The target is a PepSY domain-containing protein from Paracoccus yeei, possibly a single domain of it. Its site spans a helix, the following loop and nearby strands.

Target sequence: MKRILLASTLIAFGAPAFADTDPTADQVAKIDEALAAMTCEVDADNIDVENDGSFDLDDVICADGQYDIKLNADFTEKERRKE

Starting nanobody: QVQLQESGGGLVQAGGSLRLSCAASGGTSSIRSVGWFRQAPGKEREFVAASRLISGVTYYADSVRGRFTISRDNAKNTVYLEMNSLKPEDTAVYYCAAKGKLPPDLGPPEDYDFWGQGTQVTVSS

The two are predicted to dock like this:
């Protein structure tokens, strides 16, 4: 008599805990400072914090036009795309 | 607390010019935009012009575009409205207004946190 006991161990990875795409007030202040040095400004609601600590900025208003900008976690510019 | 004081209003003939000033004092580091509104007797307060203080981007109502210019002197914390080719329909009380870190539509008066007392502009025909 074959007894086949299949114990399926499902390793459930829980959903990522504490993913927060909204910036903190301190991050907003530092992003505002970095953007001001470039004569740019952004609505805090248009800031997305990435899992690696970088920032995606949508609809950034600069003196020479409107851009989407990515900042590194240290608030330096990674790239920009004019819209 | 932020305080705004307008000056430069007065009586002028049609076709004339005036320059309004809006001096800001108090906790002005929180101000991101300054605008001008006006209210004629029996009318609602209407948008005239605004400037974003960091980017320098400006906005004008269609009725004043090409005749009015908004500018700023950062060293004096003062915003100006240069009004040229004035018309009788420009007669109103002109208000300076400012708003903090809120975004992005500079038009509606309910979006502005701080207001001056107003200065009268009268354009005679």

Numbering runs sequentially along each chain, without an antibody scheme. The target's site mixes acidic D32, E41 and D43 with uncharged A36, T39, C40, V42, I61, C62, A63 and Q66. All structures and binding outcomes here were predicted, and none was checked by experiment. Each round made swaps in the best design so far, called the parent.

Round 1 combined R32M in the binder's CDR1 with Y59K in CDR2. R32 had formed a salt bridge with target D32, and Y59 had grazed target I61. It would seem from the prediction that the pair left affinity lower. No reliable pose emerged, so the lost charge pair was only a possible cause.

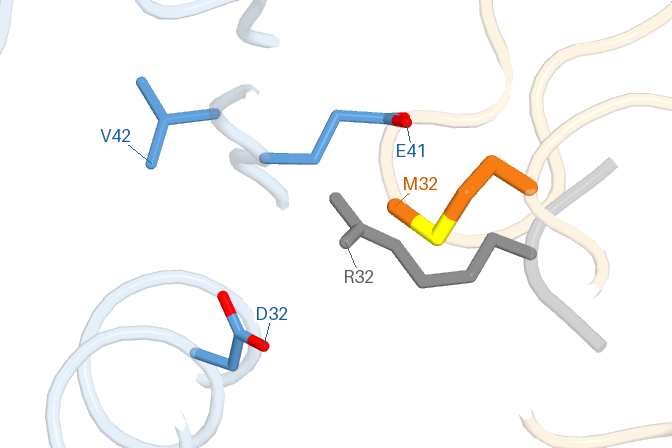
R32M near target D32, E41 and V42, with the old side chain gray, the new one orange and target residues blue. Dashes in these pictures mark polar contacts in a single prediction; the text counts only contacts that most of the models share.

Round 2 made K99G and E110G in CDR3, where neither residue had steadily touched the target. With both applied, binding was expected to stay about the same, and the parent was kept. Neither glycine made steady contact, though binder L102 settled against target V42. The removed side chains probably contributed little as a pair.

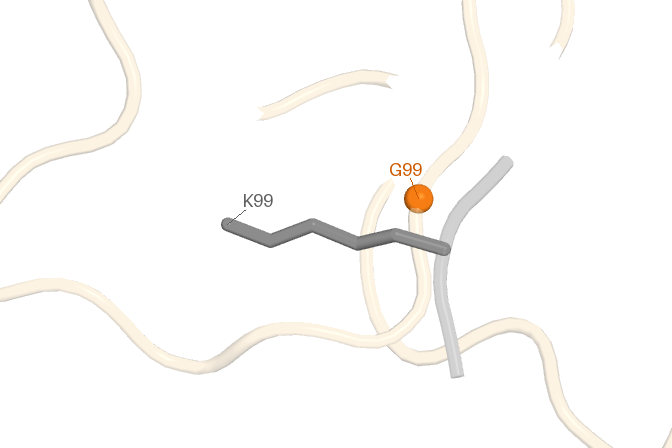
K99G, with no target residue close enough to draw.

Round 3 paired R32K with I54L. Binder R32 had bridged to target D32, while I54 in CDR2 had rested on target A36 and T39. The model said these swaps weakened the interface, and it could not place the variant with confidence. Since charge and hydrophobicity were preserved, shape or reach may have mattered at either position.

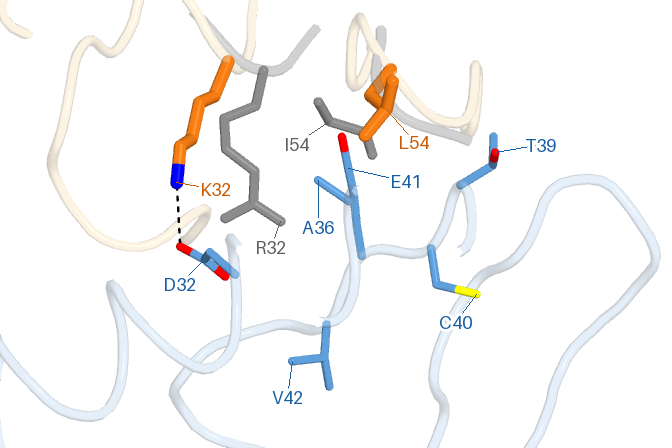
I54L and R32K near target D32, A36, T39 and E41.

Round 4 brought R52P and S55E into CDR2. R52 had formed a salt bridge with target E41 and leaned on I61; S55 had hydrogen-bonded to E41 and touched I61 and C62. This form was predicted to grip far less tightly and had no dependable pose. Removing a positive charge and adding a negative one beside E41 plausibly caused repulsion, and proline may have distorted the loop.

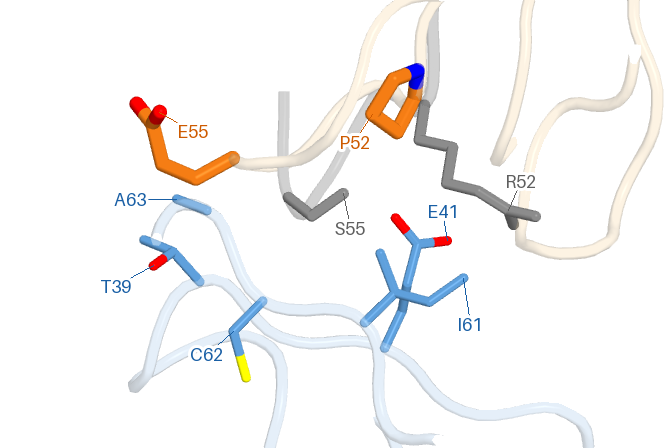
S55E and R52P laid onto the parent's pose, near target E41, I61 and C62.

Round 5 tried S55T and P103I. Binder S55 had hydrogen-bonded to target E41, and P103 in CDR3 had brushed target D43. The variant was computed to bind about as tightly as the parent and was set aside. In a shifted pose, T55 kept one hydrogen bond to E41 but lost the backbone one, and I103 had no steady partner. Binder K101 paired with target D45, and binder L102 engaged V42 and D43, perhaps offsetting that loss.

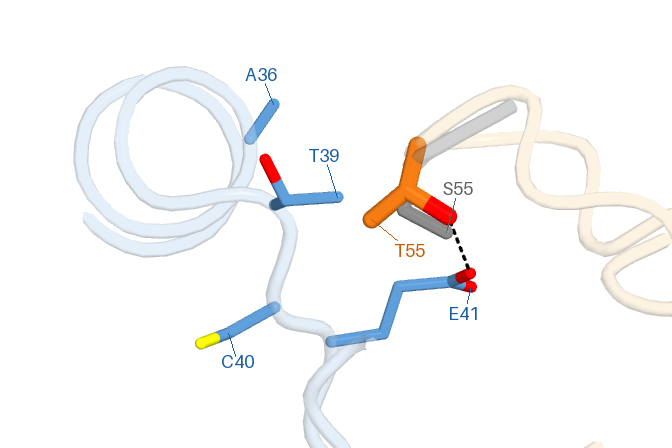
S55T near target T39, C40 and E41, with the parent laid onto the new pose.

Round 6 made S29F at a CDR1 position without steady target contact. This seemed to leave predicted affinity where it was, and the parent stayed. The phenylalanine found no partner either, presumably because it lay too far from the target.

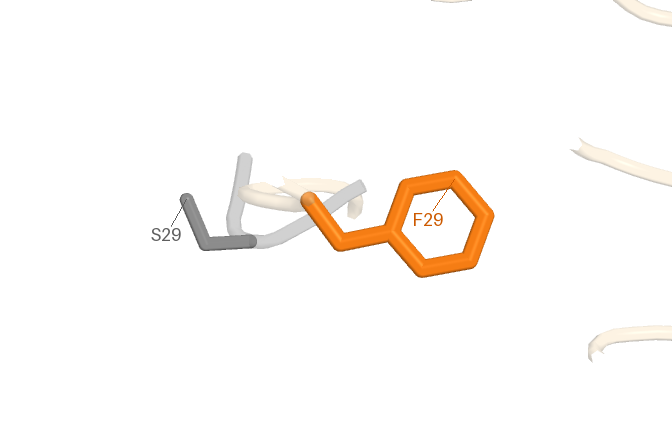
S29F, with no target residue close enough to draw.

Round 7 combined K99I and P103I in CDR3. K99 had lacked a steady partner, and P103 had only skimmed target D43. With both applied, binding was expected to strengthen, and this became the parent. Neither isoleucine held the target, but the pose shifted. Binder I54 moved from target A36 to D32, V57 gained target T39 and A63, and S55 left target I61 and C62. The benefit looked indirect and could not be assigned to either swap.

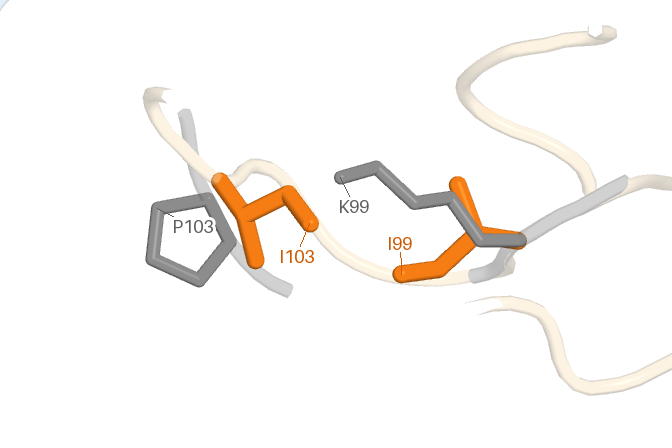
P103I and K99I, with the previous binder laid onto the new pose and no target residue in range.

Round 8 made P104L in CDR3, where the proline had lightly touched target I61 and Q66. The model said this greatly weakened the interface. Leucine lay against I61, but the pose moved and much of the CDR2 rearrangement from round 7 was undone. The rigid proline may have supported that arrangement.

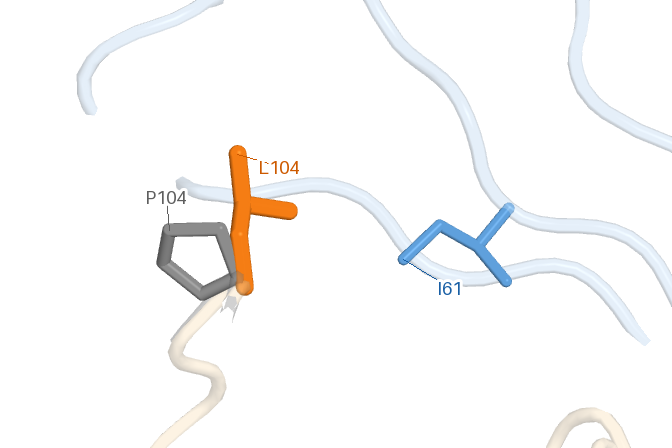
P104L beside target I61, with the parent laid onto the new pose.

Round 9 made I54K. Binder I54 had lain against target D32 and E41, with a backbone hydrogen bond to E41. The lysine form was predicted to grip more tightly and became the parent. It kept those contacts and added a salt bridge to D32. Lysine likely suited this acidic spot because its long stem preserved packing while its tip supplied a positive charge.

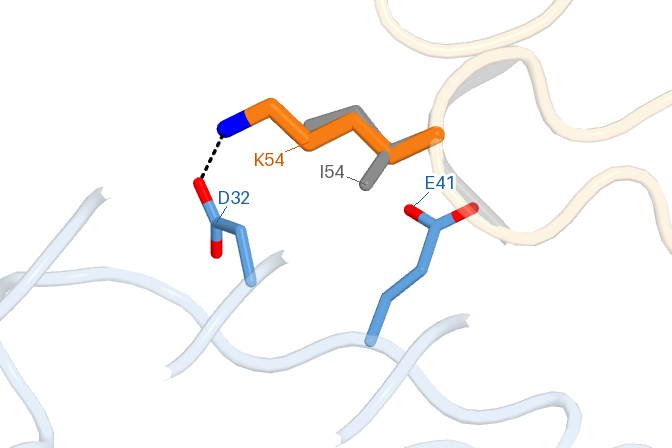
I54K beside target D32 and E41.

Round 10 introduced R52W and I103W. In this parent, R52 had rested against target E41, and I103 had grazed target I61. The variant was computed to bind far less tightly than the parent. Without a trustworthy pose, crowding by either ring and the loss of positive charge near E41 both remained possible explanations.

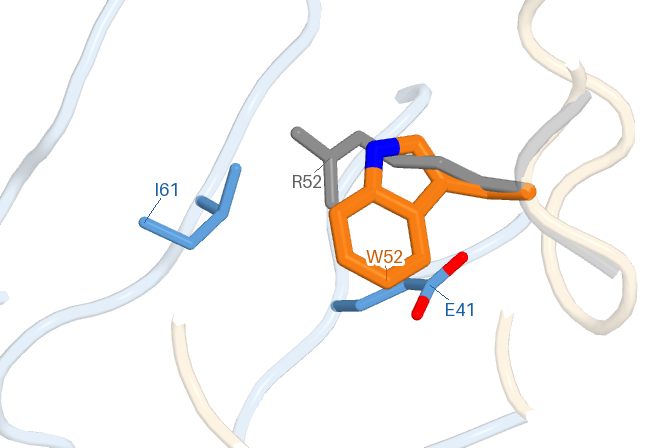
R52W laid onto the parent's pose, near target E41 and I61.

Round 11 paired K54N with Y59F. Binder K54 had engaged target D32 and E41, while Y59 had just reached target C62. Predicted affinity appeared to end up lower. N54 kept its packing and backbone bond to E41 but lost D32, and F59 had no steady contact. The missing salt bridge was a likely cause, although Y59F could have contributed.

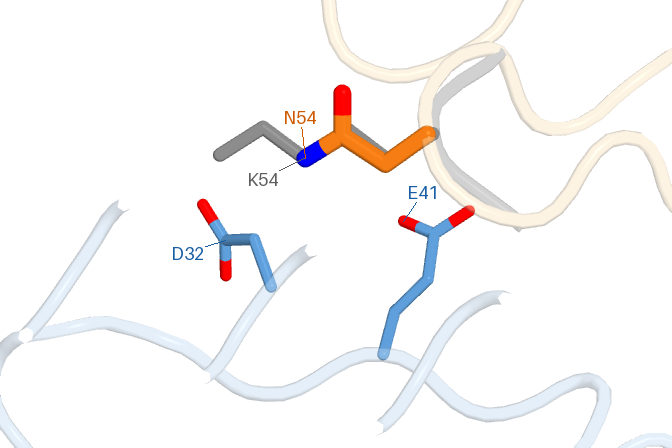
K54N beside target D32 and E41.

Round 12 made L102I in CDR3, where leucine had covered target E41, V42 and I61. With this swap, binding was expected to weaken. Isoleucine kept those partners and added D43. Binder R32 lost a salt bridge it had by then formed with target E41, while R52 gained one and touched target I61. Branching closer to the backbone may have disturbed the fit, but the contacts gave no clear explanation.

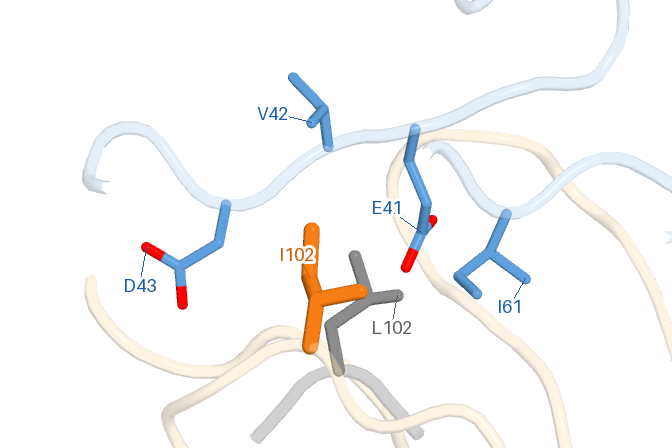
L102I among target E41, V42, D43 and I61.

Round 13 combined K54I and V57I in CDR2. K54 had bridged to target D32, and V57 had sat on target T39 and A63. The model said interface strength was about unchanged, so the parent stayed. I54 touched only target E41, whereas I57 extended its packing to target I61 and C62. Since K54I reversed the gain of round 9, V57I probably made up the difference.

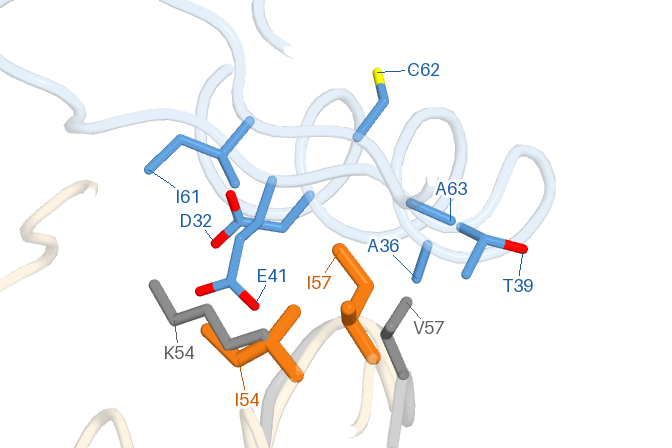
V57I and K54I near target D32, T39, E41, I61, C62 and A63.

Round 14 paired V57I with L53I, leaving K54 in place. Binder L53 had brushed target E41, and V57 had rested on target T39 and A63. This form was predicted to grip more tightly and became the parent. I53 remained marginal, while I57 again added target I61 and C62. Binder R52 reached target I61 and L102 reached target D43, though K54 lost its backbone bond to E41. Fuller nonpolar packing at 57 would fit round 13 too, but a role for L53I could not be excluded.

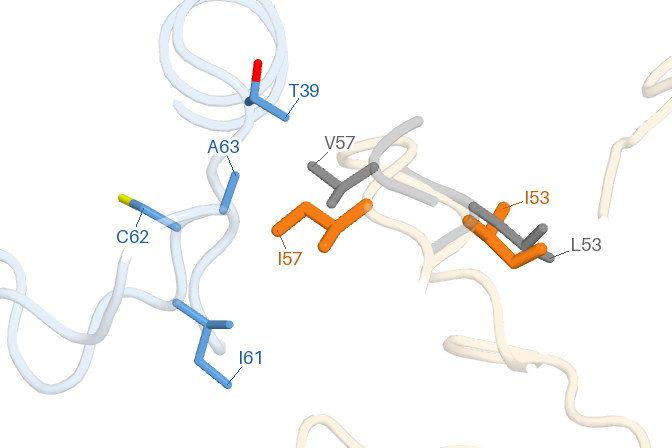
V57I and L53I with target T39, I61, C62 and A63.

Round 15 tried I57L and I103Y. Binder I57 had spanned target T39, I61, C62 and A63, and I103 had skimmed I61. The variant was computed to bind far less tightly than the parent. L57 lost I61, which Y103 touched only faintly. Leucine's shape may have fitted poorly, though the tyrosine could also have been responsible.

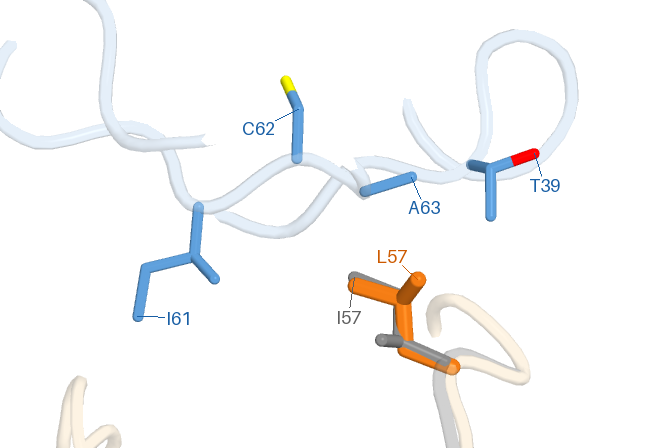
I57L near target T39, I61, C62 and A63.

Round 16 made I57R alone, replacing the isoleucine on that same target patch. This seemed to leave predicted affinity much lower. R57 retained only target A63, while binder R52 lost target E41 and I61, and S55 lost target C40. A new salt bridge from binder R32 to target D43 did not compensate. A long, charged side chain probably suited this largely nonpolar patch poorly.

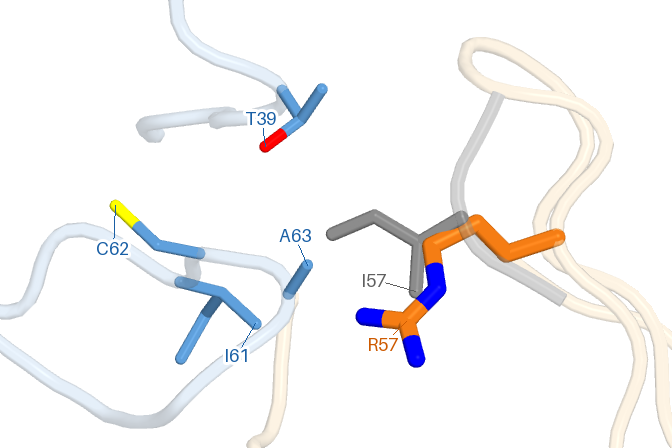
I57R near target T39, I61, C62 and A63.

The best design came from round 14 and carried L53I, I54K, V57I, K99I and P103I. Its interface was modelled with confidence, and it was predicted to bind far better than the starting nanobody.

Final sequence: QVQLQESGGGLVQAGGSLRLSCAASGGTSSIRSVGWFRQAPGKEREFVAASRIKSGITYYADSVRGRFTISRDNAKNTVYLEMNSLKPEDTAVYYCAAIGKLIPDLGPPEDYDFWGQGTQVTVSS

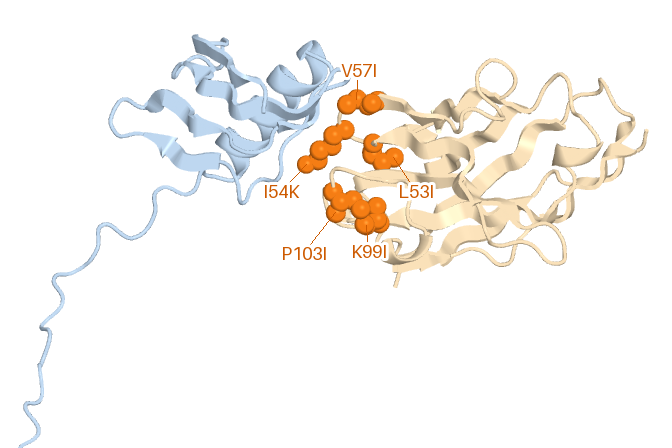
The final complex, with the target pale blue, the binder pale orange and side chains that differ from the start as orange spheres.

The predictions favored a binder that met the target's acids with positive and polar side chains: K54 paired with target D32, while R32 bridged to target E41, R52 lay against it and S55 hydrogen-bonded to it. The neighboring surface favored aliphatic side chains of particular shapes, with isoleucine at binder 57 over target T39, I61, C62 and A63, and leucine at 102 against target V42 and I61. In CDR3, the predictions also favored keeping P104 and the I99 and I103 pair, apparently for the pose they supported. They argued against arginine at 57, isoleucine at 102, leucine at 104 and the tested combinations that replaced R32 or R52.